Biochemist: The target is the phosphocarrier protein HPr from Peptacetobacter hiranonis.

Target sequence: MITKDIVVNTIGGIHVGIAVRIKTIIQNREERVFIKYNSEVVNCKNVLKVVALNIMHGQMITLMVDGINEEEVLEKIEKIIT

Starting nanobody: QVQLVESGGGLVQAGGSLRLSCAASGYTSSIYAMGWYRQAPGKERELVAGIELSSGTTYYADSVKGRFTISRDNAKNTVYLQMNSLKPEDTAVYYCAALPDDSSNAQYWGQGTQVTVSS

Folding the sequences together gives this model.
């Protein structure tokens, strides 16, 4: 498992559009991807749970990726949210 | 533009049930999910329940799991929220929301329907 603290820089934060883009990257992968925010940990395959976190522009999250290609997957997702 | 019309709110005693409806009209082809937010006095809106329109995947806030059920009628572009075992803390204005899949962060909101649960 690899983790990284990331400041969200997308306009509007992690809204439905961003959450869907993240799911699209991971939906056919074996890696497991989670966002930790305000003591909540959410699997990124659950778009509406990610939206429910209400993460705004400028807020910090912990991105957590576990699997064979965890570094590649983390890098792809970081590019979406920064 | 998408327009959302909620109905079904009202006053109910604790332990009672209500069923909310939300009809969507206008240009709905870009909507990824529909759901219900609620806002109690002095609090921020929270997503209470949601449903992805393509997959049927549902979301429920922990505070309502096992008591609330979201469903849809795709033929009418309508979502429903069945609220059972209502508690005074469920008292809020309930807003239907349509969640587009684009990056504009635009969300479409209804005017809201009041739900009041008396003890």
């Amino acid at each position: 498992m690899i983790t990284k603290d990331i400041v969200v820089n997308t306009i509007g934060g992690i809204h439905v559009g961003i959450a869907v883009r993240i799911k699209t990257i991971i939906q056919n992968r074996e890696e497991r991807v989670f966002i930790k925010y305000n003591s909540e940990v959410v699997n990124c395959k659950n778009v509406l749970k990610v939206v429910a976190l209400n993460i705004m522009h400028g807020q910090m999250i912990t991105l957590m990726v576990d699997g064979i290609n965890e570094e590649e997957v983390l890098e792809k997702i970081e590019k979406i949210i920064t | 533009q998408v327009q959302l019309v909620e109905s079904g709110g009202g006053l109910v005693q604790a332990g009672g049930s209500l069923r909310l409806s939300c009809a969507a009209s206008g240009y709905t082809s870009s909507i990824y999910a529909m759901g219900w937010y609620r806002q109690a006095p002095g609090k921020e809106r929270e997503l209470v329940a949601g449903i992805e329109l393509s997959s049927g995947t549902t979301y429920y806030a922990d505070s309502v799991k096992g008591r609330f059920t979201i469903s849809r009628d795709n033929a009418k572009n309508t979502v429903y929220l069945q609220m059972n075992s209502l508690k005074p803390e469920d008292t809020a204005v309930y807003y239907c929301a349509a969640l587009p899949d684009d990056s504009s962060n635009a969300q479409y909101w209804g005017q809201g329907t009041q739900v009041t649960v008396s003890s």

Structural biologist: Every structure and effect on binding here is computed, not measured, reflecting a prediction model's assessment of the interface.

Biochemist: Numbering sequentially along each chain, what does p.Leu99Met + p.Gln107Asp do in the binder's CDR3?

Structural biologist: Leu99 rests against target Val16, while Gln107 has no consistent contact with HPr. The mutant ranks higher and becomes the reference. Met99 still meets Val16 and Asp107 stays unengaged, so the contacts don't reveal which substitution helps.

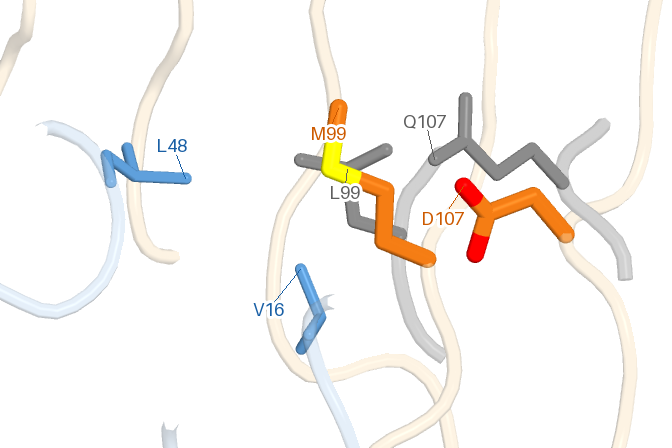
The p.Leu99Met + p.Gln107Asp substitutions, with old side chains gray, new ones orange, and target Val16 and Leu48 blue. The close-ups each come from a single predicted structure, whose polar contacts are dashed; the text goes by what most predictions agree on, which may be fewer bonds.

Biochemist: What about p.Asp101Glu in the same loop?

Structural biologist: Asp101 only grazes target Gly17. Predicted affinity rises, and the substitution is carried forward. Glu101 lies against target Val20, probably because its extra methylene lets it reach that hydrophobic helix surface.

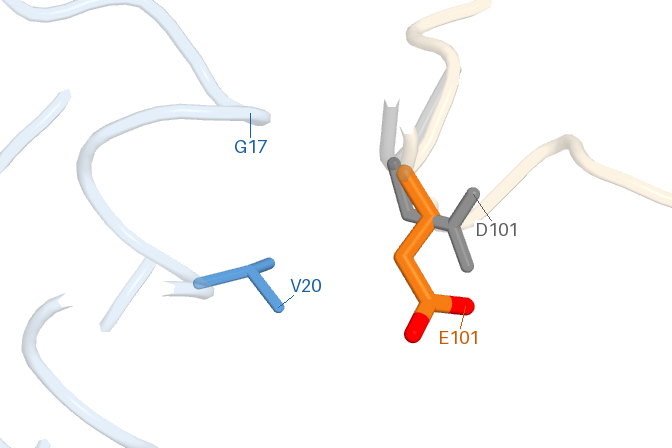
The p.Asp101Glu substitution with target Gly17 and Val20.

Biochemist: And p.Met99Leu + p.Asn105Val + p.Asp107Gly?

Structural biologist: Met99 contacts target Val16, Asn105 brushes target His15, and Asp107 has no lasting partner. The ranking is about level, so the reference stays. The new residues repeat that contact pattern, and methionine seems dispensable at 99, at least in this combination.

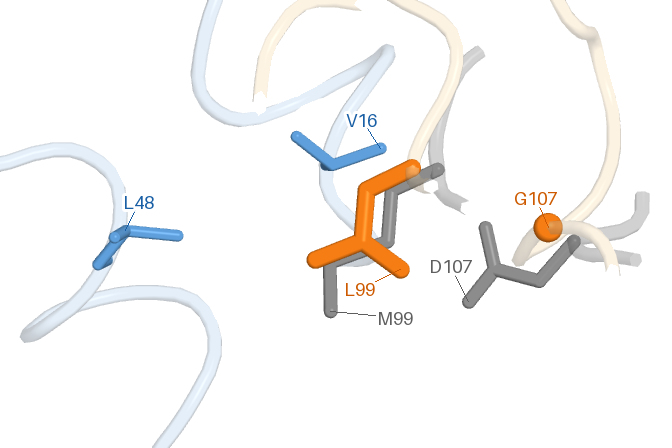
A view of p.Met99Leu + p.Asp107Gly with target Val16 and Leu48.

Biochemist: How does p.Tyr32Gly + p.Tyr59Thr fare?

Structural biologist: Tyr32 in CDR1 covers target Val16, Val20 and Val47, and Tyr59 in CDR2 lies along target Leu48, Lys49 and Ala52. The modelled interaction gets far weaker, with no reliable placement of the binder. Removing both rings probably strips away much hydrophobic contact, though their effects can't be separated here.

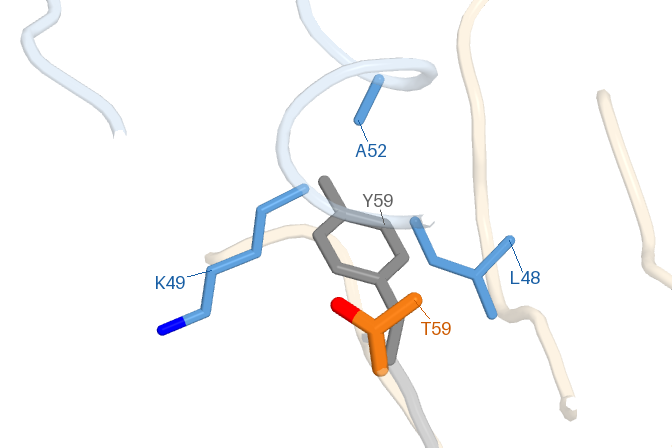
The p.Tyr59Thr substitution overlaid on the earlier pose, with target Leu48, Lys49 and Ala52.

Biochemist: What happens with p.Ser103Asp?

Structural biologist: Ser103 in CDR3 makes a backbone hydrogen bond to target His15 and sits against target Gly17 and Arg21. Predicted affinity falls sharply, and the binding geometry becomes uncertain. Despite the nearby arginine, a carboxylate may be too costly to desolvate in this snug spot.

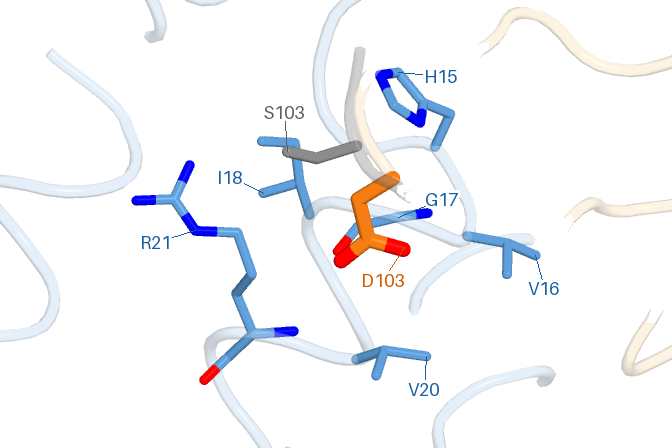
The p.Ser103Asp substitution superposed on the earlier pose, with target residues including His15, Gly17 and Arg21.

Biochemist: And p.Tyr32Met + p.Thr57Tyr?

Structural biologist: Tyr32 covers the target's valine patch, while Thr57 in CDR2 skims target Leu48. This mutant ranks far lower and has no dependable docked arrangement. Flexible methionine may be a poor stand-in for a flat ring, but added bulk at 57 could also contribute.

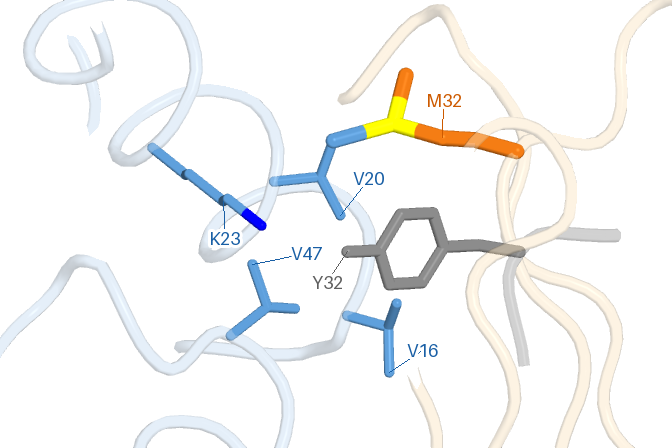
The p.Tyr32Met substitution with target Val16, Val20, Lys23 and Val47.

Biochemist: What of p.Tyr32Val + p.Thr57Phe + p.Tyr59Gly?

Structural biologist: The tyrosines cover the target's valines and its Leu48 helix, with Thr57 at the edge. Predicted affinity falls steeply, and the new contacts can't be assigned. A ring at 57 apparently cannot make up for those removed at 32 and 59.

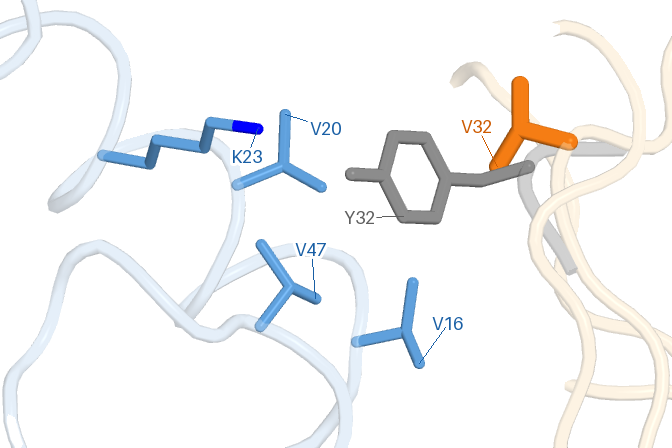
The p.Tyr32Val substitution overlaid on the earlier pose, with target Val16, Val20, Lys23 and Val47.

Biochemist: How about p.Tyr32His + p.Tyr59Thr + p.Pro100Asp?

Structural biologist: Besides those same tyrosines, this replaces CDR3's Pro100, which lightly touches target Val16 and Gly17. The mutant ranks much lower, without a trustworthy orientation. More polar residues plausibly suit this greasy surface poorly, though no single substitution can be blamed.

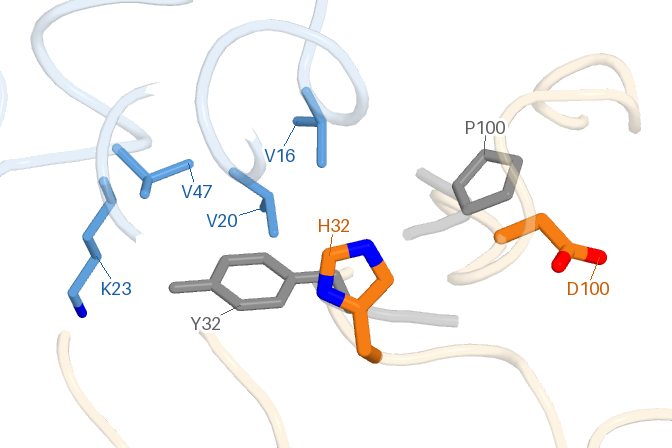
An overlay of p.Tyr32His + p.Pro100Asp on the earlier pose, with target Val16, Val20, Lys23 and Val47.

Biochemist: And p.Gly50Pro + p.Tyr59Val, both in CDR2?

Structural biologist: Gly50 just reaches target Leu48, which Tyr59 contacts along with Lys49 and Ala52. The modelled interaction gets much weaker, leaving the binder's position unresolved. Valine lacks tyrosine's reach and proline may distort the backbone, so either could be responsible.

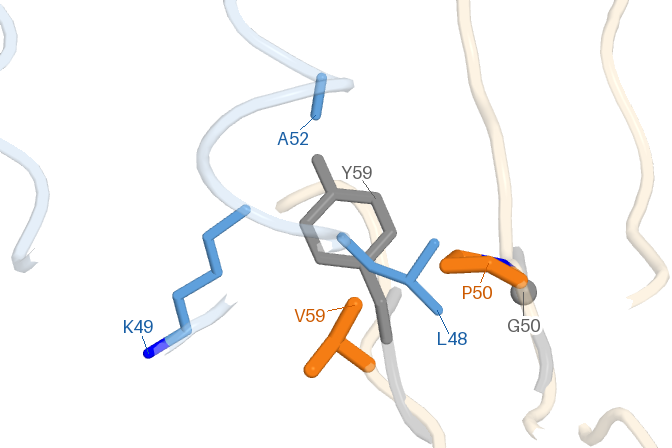
An overlay of p.Gly50Pro + p.Tyr59Val on the earlier pose, with target Leu48, Lys49 and Ala52.

Biochemist: What does p.Tyr32Gln do alone?

Structural biologist: It replaces the ring lying over target Val16, Val20 and Val47. Predicted affinity falls a long way, and no convincing complex emerges. This isolates position 32 and suggests that a polar amide cannot replace a broad aromatic face against valines.

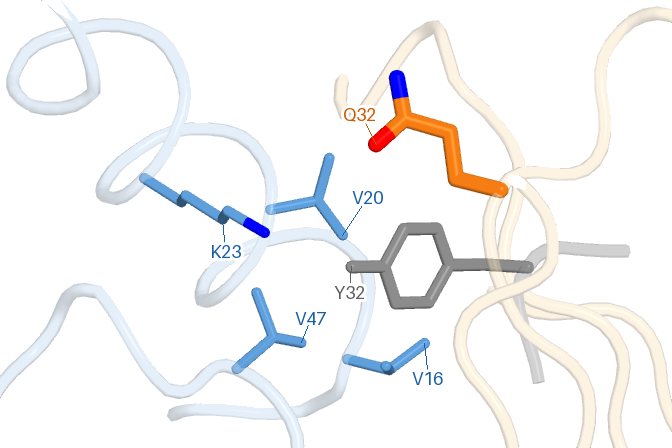
The p.Tyr32Gln substitution with target Val16, Val20, Lys23 and Val47.

Biochemist: And p.Tyr32Phe?

Structural biologist: The ring on those valines loses only its hydroxyl. The mutant ranks lower, though less drastically than with glutamine. Phe32 keeps the valine contacts, but binder Glu101 loses its contact with target Val20. The ring seems to do much of the work, with the hydroxyl perhaps helping to position CDR3.

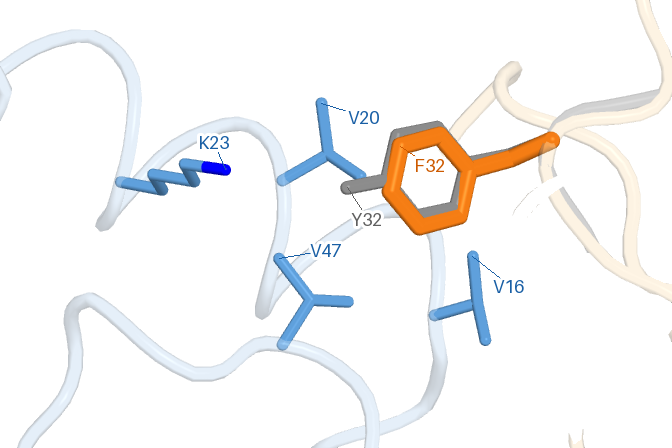
The p.Tyr32Phe substitution with target Val16, Val20, Lys23 and Val47.

Biochemist: What comes of p.Pro100Ile?

Structural biologist: Pro100 has only glancing contact with target Val16 and Gly17. Predicted affinity is essentially unchanged, and the reference keeps proline. Ile100 is equally peripheral. Binder Met99 gains contact with target Leu48, while Ser103 loses its hydrogen bond to target His15 and its contact with Gly17, so the shifts may cancel.

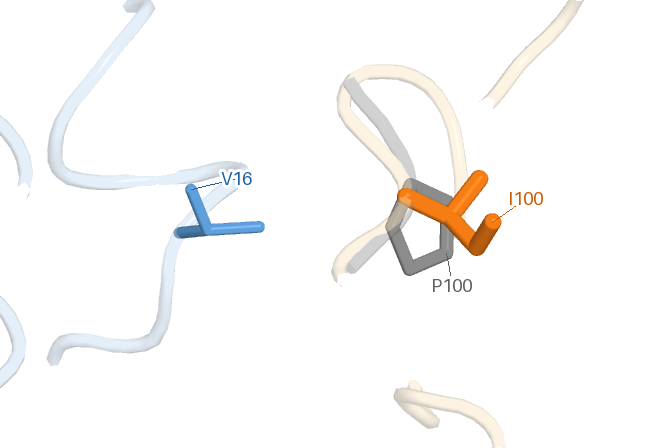
The p.Pro100Ile substitution with target Val16.

Biochemist: How does p.Ser103Phe compare?

Structural biologist: Ser103 nestles against target Gly17 and Arg21, its backbone bonded to His15. The modelled interaction becomes far weaker. Phe103 still meets Gly17 and Arg21, but the hydrogen bond disappears, possibly because the bulky ring pushes the backbone away.

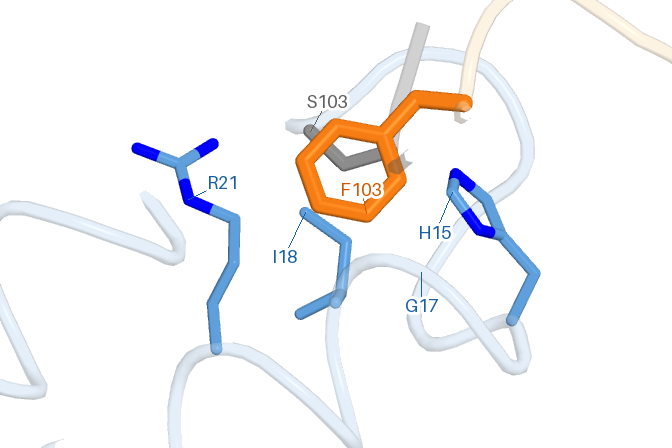
The p.Ser103Phe substitution with target His15, Gly17, Ile18 and Arg21.

Biochemist: And p.Ser54Arg + p.Ser103Pro + p.Asn105Leu?

Structural biologist: Ser54 in CDR2 has no regular partner, Ser103 engages target His15, Gly17 and Arg21, and Asn105 brushes His15. This mutant ranks higher and becomes the reference. Pro103 keeps serine's contacts, including the backbone hydrogen bond, and adds target Ile18. Arg54 remains unengaged and Leu105 marginal. Proline's compact, uncharged ring may fit where aspartate and phenylalanine don't, but its contribution isn't isolated.

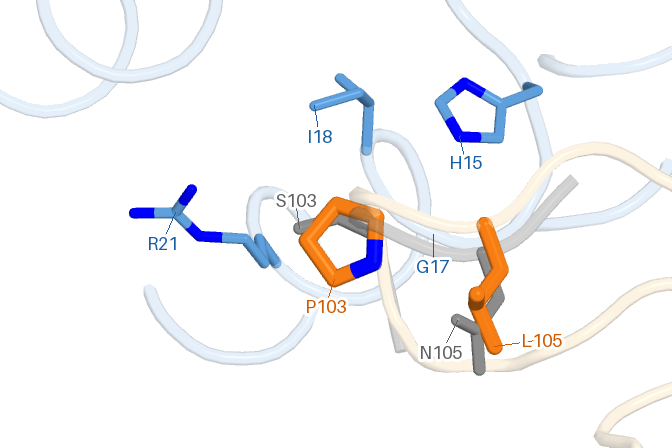
A view of p.Ser103Pro + p.Asn105Leu with target His15, Gly17, Ile18 and Arg21.

Biochemist: What about p.Met99Phe + p.Pro100Leu + p.Leu105Val?

Structural biologist: Met99 leans on target Val16, Pro100 skims Val16 and Gly17, and Leu105 grazes target His15. Predicted affinity falls sharply. Phe99 and Leu100 keep similar contacts, but Val105 disengages, binder Ala33 leaves target Leu48, and Pro103 loses its hydrogen bond to His15. Extra bulk at 99 and 100 may wedge the surfaces apart.

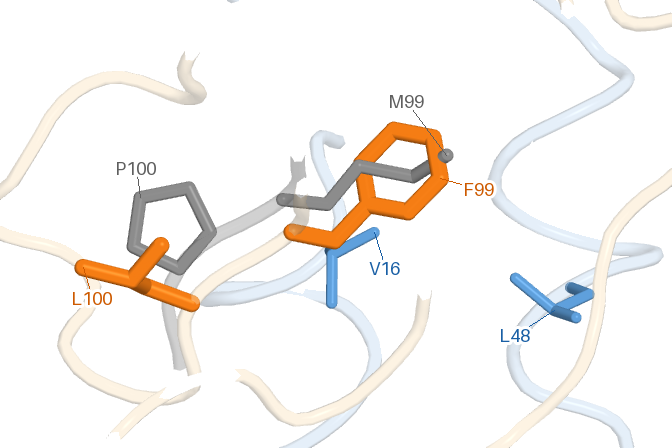
A view of p.Met99Phe + p.Pro100Leu with target Val16 and Leu48.

Biochemist: What does p.Thr57Ala do?

Structural biologist: Thr57 makes only slight contact with target Leu48. The ranking hardly moves, so the reference keeps threonine. Ala57 touches Leu48 just as lightly, suggesting that threonine's hydroxyl and methyl add little.

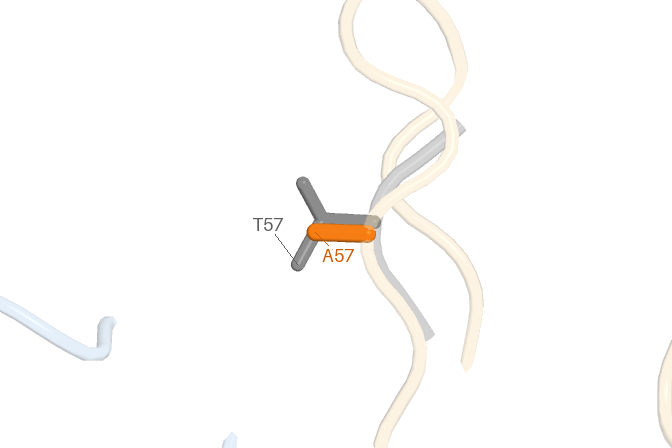
The p.Thr57Ala substitution, with no target residue near enough to draw.

Biochemist: And p.Gly50Glu + p.Tyr59Asn + p.Leu105Pro?

Structural biologist: Gly50 borders target Leu48, Tyr59 covers Leu48, Lys49 and Ala52, and Leu105 brushes target His15. The mutant ranks far lower, and its placement is unreliable. A charge beside the target's leucine, the missing ring or a constrained CDR3 backbone could each contribute.

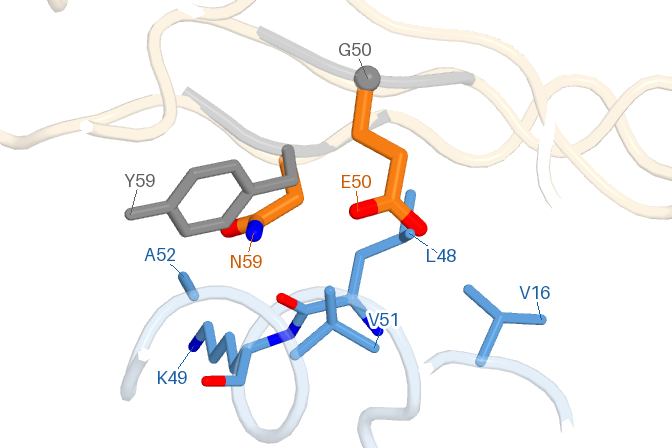
An overlay of p.Gly50Glu + p.Tyr59Asn on the earlier pose, with target residues including Leu48, Lys49 and Ala52.

Biochemist: Which design is best overall?

Structural biologist: The one carrying p.Ser54Arg + p.Leu99Met + p.Asp101Glu + p.Ser103Pro + p.Asn105Leu + p.Gln107Asp. It ranks far higher than the starting nanobody, and its interface is predicted with confidence.

Its sequence: QVQLVESGGGLVQAGGSLRLSCAASGYTSSIYAMGWYRQAPGKERELVAGIELRSGTTYYADSVKGRFTISRDNAKNTVYLQMNSLKPEDTAVYYCAAMPEDPSLADYWGQGTQVTVSS

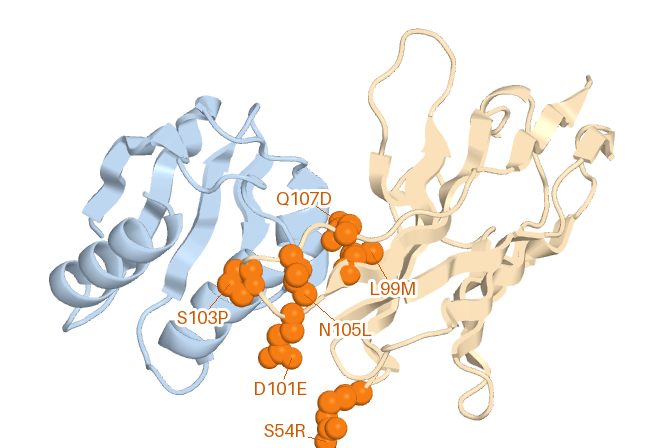
The whole final complex, with the target pale blue, the binder pale orange and side chains differing from the start as orange spheres.

Biochemist: So what does this target want from a binder?

Structural biologist: The predictions favor close coverage of its hydrophobic helix surfaces. Binder Tyr32 covers target Val16, Val20 and Val47, and even phenylalanine falls short there. Methionine or leucine at 99 meets Val16, and glutamate at 101 reaches Val20 where aspartate doesn't.

Target Leu48 is met by binder Ala33, Glu52 and Tyr59, and target Ala52 by Tyr59 and the binder's framework Leu47. Keeping Tyr59 is favored, although it is only ever replaced alongside other residues. At binder position 103, the predictions favor a compact, uncharged residue, serine or proline, that preserves the backbone hydrogen bond to target His15.

Binder positions 57 and 100 tolerate alanine and isoleucine respectively, without predicted gain. The predictions disfavor losing the ring at 32 and putting aspartate or a bulky ring at 103. Less certainly, because the evidence comes from combined substitutions, they also disfavor replacing binder Gly50 or enlarging 99 and 100 together.